# Mutations in a nanobody directed at a DUF3565 domain-containing protein

Target, a DUF3565 domain-containing protein from Hyphomicrobiales: MWRLVVEAPFEEDIELAVIDDEGIHALIFPCQRLSGGWANALTGEMLEVHPTHWRAWKMQRCDACDLH

Starting nanobody: EVQLVESGGGLVQPGGSLRLSCAASGFTISTSYMAWFRQAPGKEREGVSGIAISAGITYYADSVKGRFTISSDNAKNTVYLQMNSLRPEDTAVYYCARNTVYSSSSRPSKIQTYWGKGTLVTVSS

The two are predicted to dock like this:
Amino acid sequence: MWRLVVEAPFEEDIELAVIDDEGIHALIFPCQRLSGGWANALTGEMLEVHPTHWRAWKMQRCDACDLH
Amino acid sequence: EVQLVESGGGLVQPGGSLRLSCAASGFTISTSYMAWFRQAPGKEREGVSGIAISAGITYYADSVKGRFTISSDNAKNTVYLQMNSLRPEDTAVYYCARNTVYSSSSRPSKIQTYWGKGTLVTVSS
């Protein structure tokens, strides 16, 4: 369920989207809310986006999944 | 012009395996986050797996973790999804995707998602 971006937690992996009249435009990589804005959680780079909604990042990171 | 072409889908029995390929052109995959999505009939498209190639980080949906493996071949500019222990509920059209954020000094950034045409995977006994 998409929630308003003002409610987004800090320093957690989240999914960000711009929801407008054309639909839902989501980033497909995990993001984080930082004091300076929004960042790509994988690279740390600050993103030049104006998201409107967020939800929890649902995919599981697995550094060792290749071993099973 | 960004293009993503999926292949490797087909009909397979439960417990079987398939390997999907996503051949990319118009950009270099090694600097990107690439992902696989799937859509079953009557359902919304859902994320399956993703890879940040330069960072060596992989992600999996809970429903596929332990059965599916995402990988890449940077020389061929191709991403793979190895699917093992397939179940009927894995039946879907599988898409690979790339996401970019475009910005300019005169306008807000835009999120662009590039989708492949999809490849059908059917798991049926």

The site centred on a hydrophobic target loop, Leu27 to Pro30, and nearby Leu42. The nanobody's CDR2 and adjoining framework paired with the backbone of target Gln60 and Cys62, while CDR3 reached target His25, Glu48 and Val49.

Numbering is sequential along each chain, and residues belong to the nanobody unless assigned to the target. All structures and binding effects here were computed, not measured.

## p.Ala52Gln

This mutation raised predicted affinity and was kept. CDR2 residue 52 lay against target Leu42 before and after. The longer glutamine may have covered it better, although no new partner explained the gain.

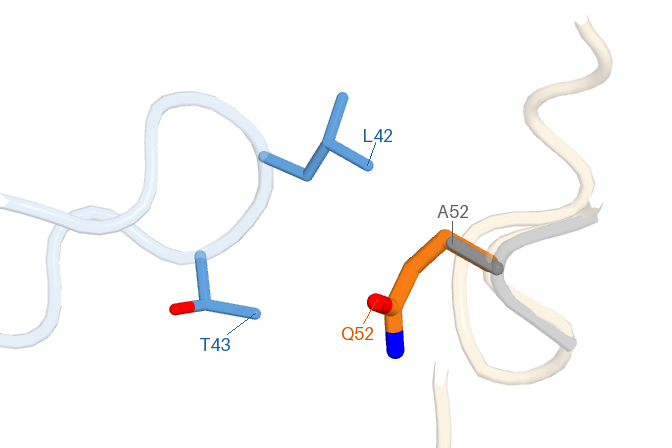
p.Ala52Gln (old side chain gray, new orange) beside target Leu42 and Thr43 (blue). Dashes in these pictures mark polar contacts in a single prediction; the text counts only contacts that most of the models share.

## p.Gly56Tyr and p.Pro108Arg

Applied to the best design so far, this pair yielded a tighter predicted binder and was retained. Neither glycine nor tyrosine at 56 engaged the target steadily, and Arg108, unlike proline, grazed target His50. These contacts left the improvement unexplained.

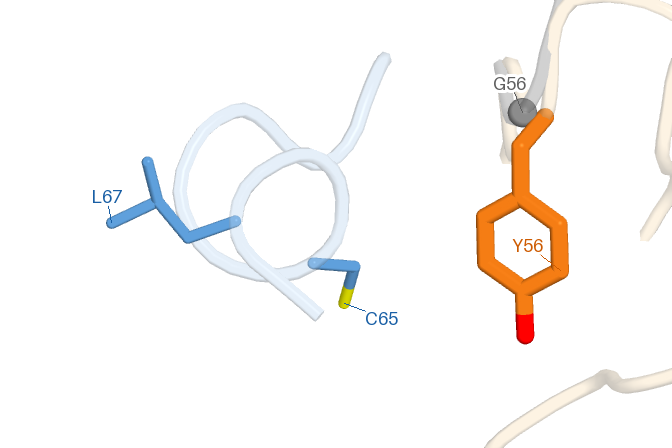
p.Gly56Tyr with target Cys65 and Leu67.

## p.Tyr59Trp and p.Ile111Leu

These mutations shifted predicted binding very unfavorably and were discarded. Tyr59 had rested against target Pro30, Leu42, Trp57 and Met59 to Arg61, and CDR3's Ile111 against target His25, Leu27 and Val49. The variant could not be placed reliably, leaving the cause unresolved.

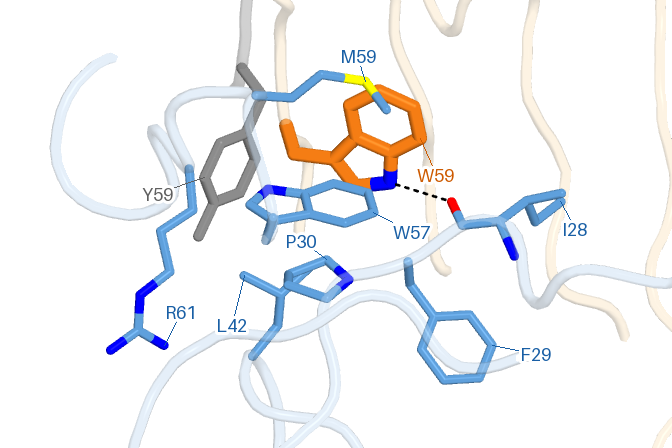
p.Tyr59Trp with target Pro30, Leu42, Trp57 and Met59.

## p.Ile111Trp

This mutation lowered predicted affinity and was dropped. Tryptophan retained isoleucine's partners and added target Leu16 to Val18 and Ala26, while Lys65 left target Gln60. Broader contact did not help, perhaps because the large ring fitted awkwardly.

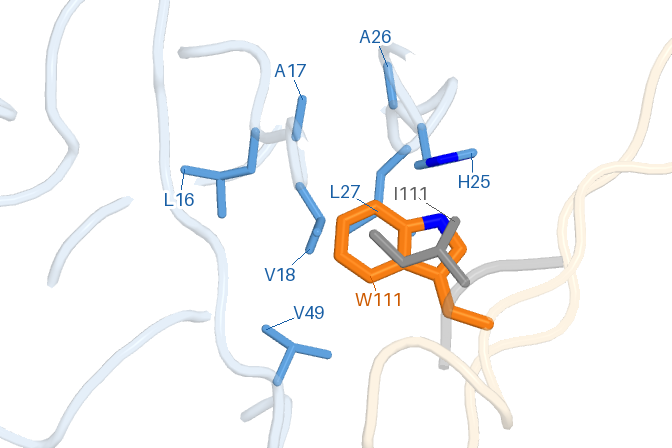
p.Ile111Trp with target Val18, His25, Leu27 and Val49.

## p.Tyr59Arg and p.Thr113Ile

This pair yielded a much looser predicted binder and was rejected. Arg59 only brushed target Leu42 and Met59, and Thr58 lost its backbone hydrogen bond to target Cys62. Residue 113 went from skimming target Ala26 to resting on target Ile28. Placing a charge in tyrosine's largely hydrophobic niche was a plausible cost.

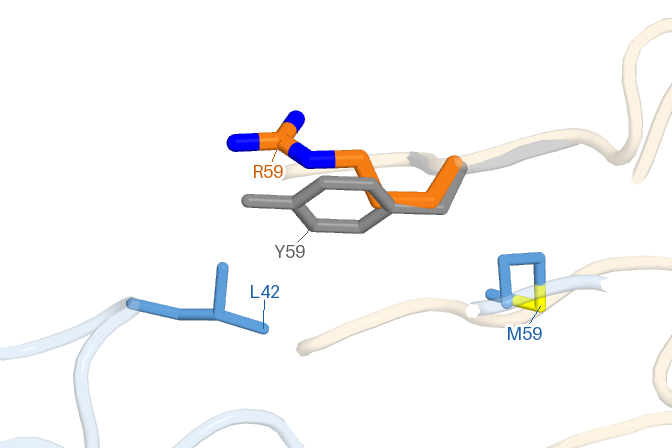
p.Tyr59Arg with target Leu42 and Met59, the old binder overlaid on the new pose.

## p.Ile111Thr

Placed in the best design so far, this mutation sharply weakened modelled binding and was discarded. Threonine held none of isoleucine's contacts with target His25, Leu27 and Val49, suggesting it was too short and polar for that patch.

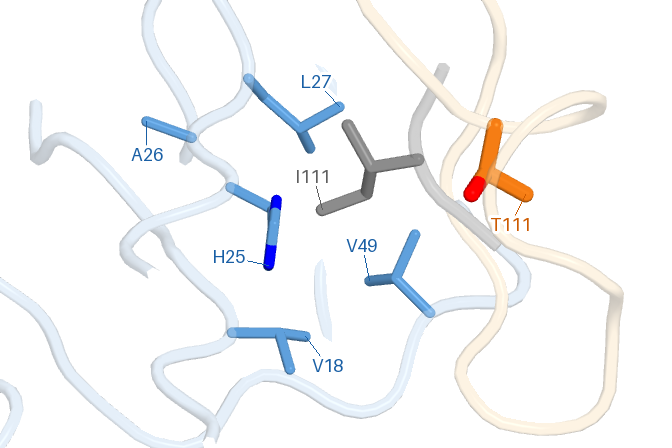
p.Ile111Thr with target His25, Leu27 and Val49.

## p.Gly50Trp and p.Ile57Asn

These CDR2 mutations greatly lowered predicted affinity and were dropped. Where glycine had only skimmed target Met59, Trp50 met target Phe29, Pro30, Leu42 and Trp57 and hydrogen-bonded to the target's Ile28 backbone. However, the nanobody shifted: Asn57 lost isoleucine's hold on target Leu42 and Arg61, and Tyr33 and Gln52 also left that leucine. The added bulk may have displaced existing packing.

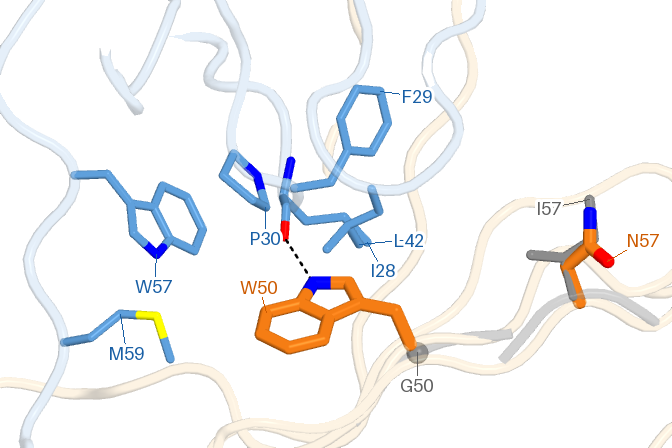
p.Gly50Trp and p.Ile57Asn with target Ile28 to Pro30 and Leu42, the old binder overlaid on the new pose.

## p.Thr58Ala and p.Thr113Ile

This pair produced a tighter predicted binder and was carried forward. Ala58 preserved the backbone hydrogen bond to target Cys62, which required no threonine side chain. Ile113 traded a marginal contact with target Ala26 for hydrophobic packing on target Ile28. Ile51, Gln52 and Asn99 also gained target Leu67, Thr43 and Phe29, respectively. Neither mutation was isolated, but the result pointed to Arg59 as the liability in the earlier Ile113 variant.

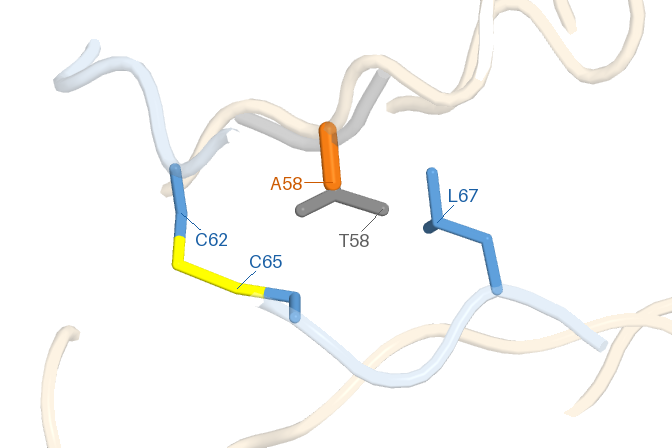
p.Thr58Ala with target Cys62, Cys65 and Leu67.

## p.Tyr33Val and p.Ile113Arg

These mutations shifted predicted binding unfavorably and were not kept. In CDR1, Val33 still touched target Ile28 and Phe29 but fell short of target Pro30 and Leu42. Arg113, like isoleucine, lay on target Ile28. Either the lost aromatic coverage or a charge beside the hydrophobic loop could have been responsible.

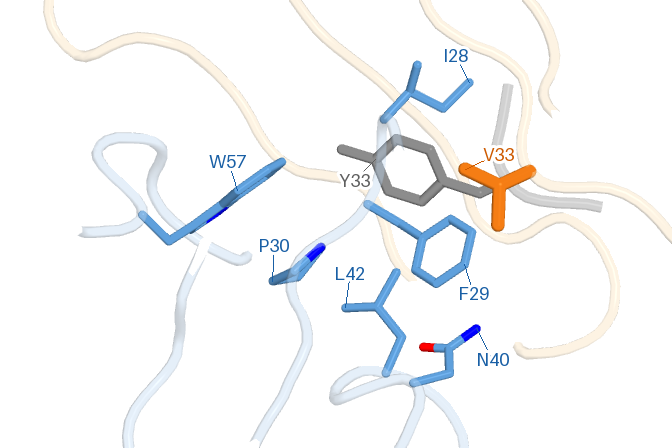
p.Tyr33Val with target Ile28 to Pro30 and Leu42.

## p.Tyr56Met and p.Ile57His

This pair lowered predicted affinity steeply and was rejected. Tyr56 had by then settled against target Leu67, which methionine scarcely reached. His57 retained target Leu42 and Arg61, so the contacts hardly explained so large a loss, although a polar ring may have suited the leucine poorly.

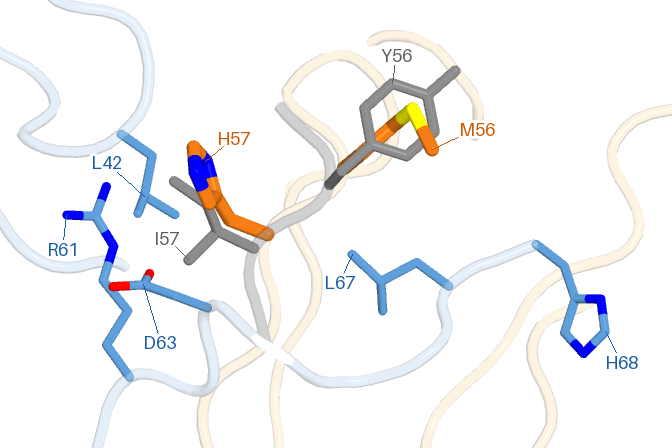
p.Tyr56Met and p.Ile57His with target Leu42, Arg61 and Leu67.

## p.Ile57Arg and p.Ser103Gly

These mutations yielded a far looser predicted binder and were discarded. Arg57 still touched target Leu42, but replaced isoleucine's packing on target Arg61 with a nearby positive charge, probably causing repulsion. Residue 103 remained in marginal contact with target Glu48.

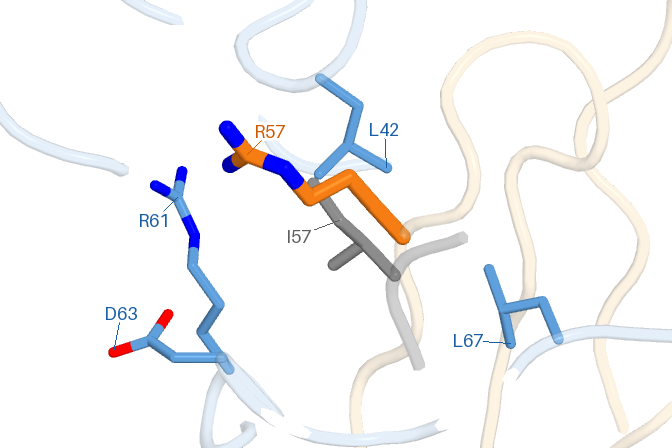
p.Ile57Arg with target Leu42 and Arg61.

## p.Ala55Arg and p.Tyr56Ser

This pair left predicted binding about where it was and was not adopted. Whereas alanine had grazed target Leu42, Arg55 lay against target Thr43 and hydrogen-bonded to its backbone. Ser56 largely gave up tyrosine's contact with target Leu67, so gain and loss may have cancelled.

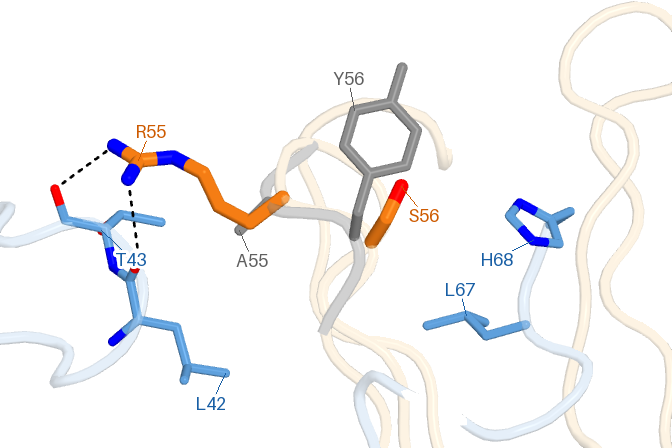
p.Ala55Arg and p.Tyr56Ser with target Leu42, Thr43 and Leu67.

## p.Ile57Trp and p.Ser109Val

These mutations greatly reduced predicted affinity and were dropped. Tryptophan kept isoleucine's partners, target Leu42 and Arg61. Val109 retained target Val49 and added target Glu48, but lost serine's hydrogen bond to the target's His50 backbone. Lys65 also lost its bond to the target's Arg61 backbone. Both the missing bonds and bulk at 57 may have contributed.

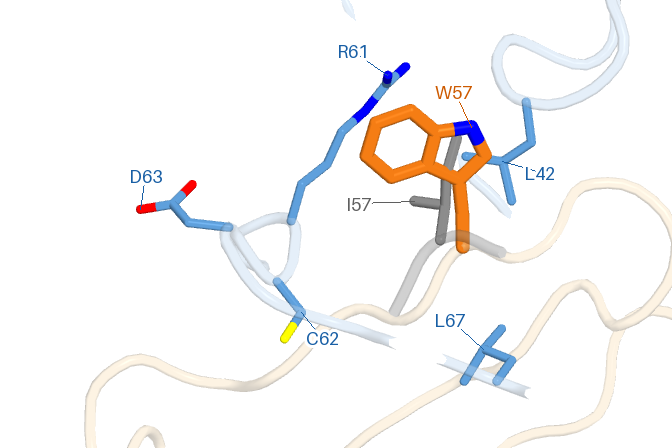
p.Ile57Trp with target Leu42 and Arg61.

## p.Arg98Ile and p.Asn99Ser

This CDR3 pair gave a much looser predicted binder and was rejected. Asn99 had hydrogen-bonded to the backbone of target Ala26 and Ile28 while lying along target Leu27 to Phe29. The shorter serine kept only packing on target Ile28, which Ile113 no longer covered. Residue 98 stayed peripheral, making the asparagine's loss the likelier cause.

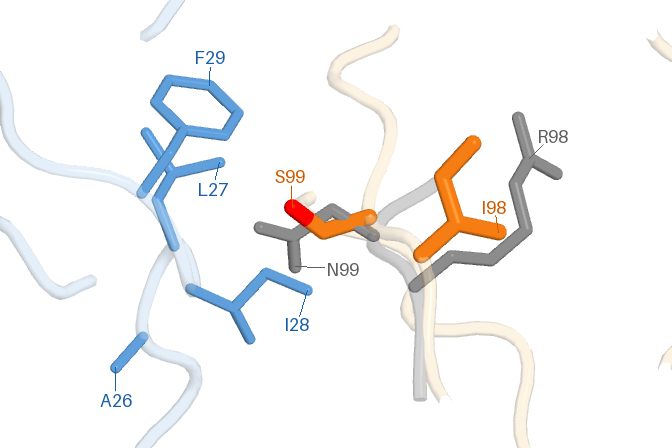
p.Arg98Ile and p.Asn99Ser with target Ala26 to Phe29.

## p.Ile57Val and p.Tyr59Thr

Placed in the best design so far, these mutations shifted predicted binding favorably and were kept. Val57 retained target Leu42 but released target Arg61, and of tyrosine's partners Thr59 kept only target Trp57 and Met59. Gln52 gained a hydrogen bond to target Asn40. The reduced packing did not explain the gain, though compact β-branched residues may have suited this strand.

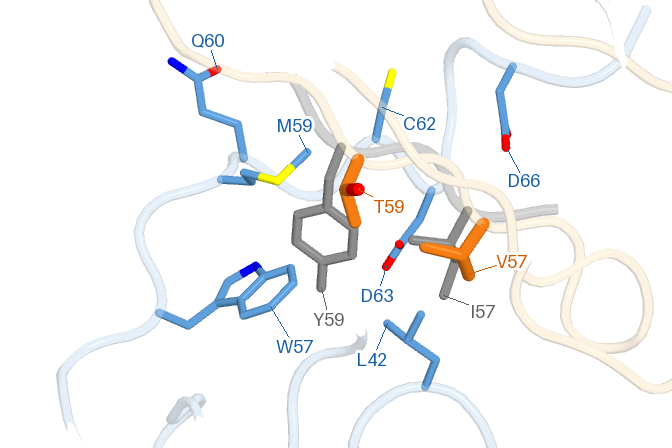
p.Ile57Val and p.Tyr59Thr with target Leu42, Trp57 and Met59.

## p.Tyr56Gly and p.Ser106Pro

This pair kept predicted affinity essentially unchanged and was not adopted. Tyr56 now only skimmed target Cys62, Asp63 and Asp66, so glycine, which made no lasting contact, apparently sacrificed little. Neither serine nor proline at 106 engaged the target steadily.

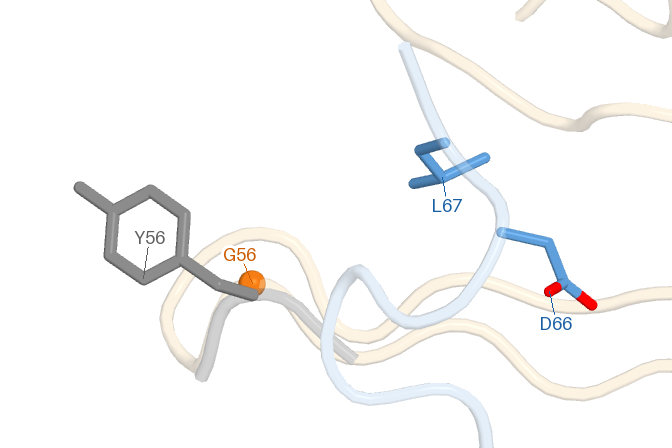
p.Tyr56Gly with target Asp66 and Leu67.

## Final design

The best design overall combined p.Ala52Gln, p.Gly56Tyr, p.Ile57Val, p.Thr58Ala, p.Tyr59Thr, p.Pro108Arg and p.Thr113Ile. It was predicted to bind far better than the starting nanobody, with a confidently modelled interface.

Final nanobody: EVQLVESGGGLVQPGGSLRLSCAASGFTISTSYMAWFRQAPGKEREGVSGIQISAYVATYADSVKGRFTISSDNAKNTVYLQMNSLRPEDTAVYYCARNTVYSSSSRRSKIQIYWGKGTLVTVSS

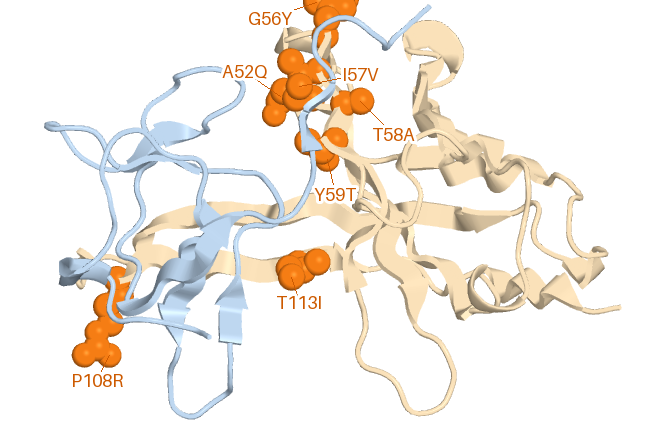
The final complex, with the target pale blue, the nanobody pale orange and mutated side chains as orange spheres.

## What the target wants from a binder

The predictions favored hydrophobic coverage of target His25 to Phe29 by Tyr33, Phe37, Ile111 and Ile113, with Asn99 and Ser109 hydrogen-bonding to the target backbone. The evidence was most direct at 111, where medium-sized, aliphatic isoleucine outperformed both tryptophan and threonine.

In CDR2, they favored glutamine at 52 beside target Leu42 and an aliphatic residue at 57, with Val57 and Thr59 the best pairing tried. The backbones of residues 58 and 60 anchored this region to target Cys62 and Gln60, while positions 55, 56 and 106 appeared tolerant.

The predictions disfavored variants with polar, charged or aromatic residues at 57, tryptophan or arginine at 59, bulk at 50, valine at 33 or 109, serine at 99, or arginine at 113. Because these mutations were all tested in pairs, their individual costs remained inferences.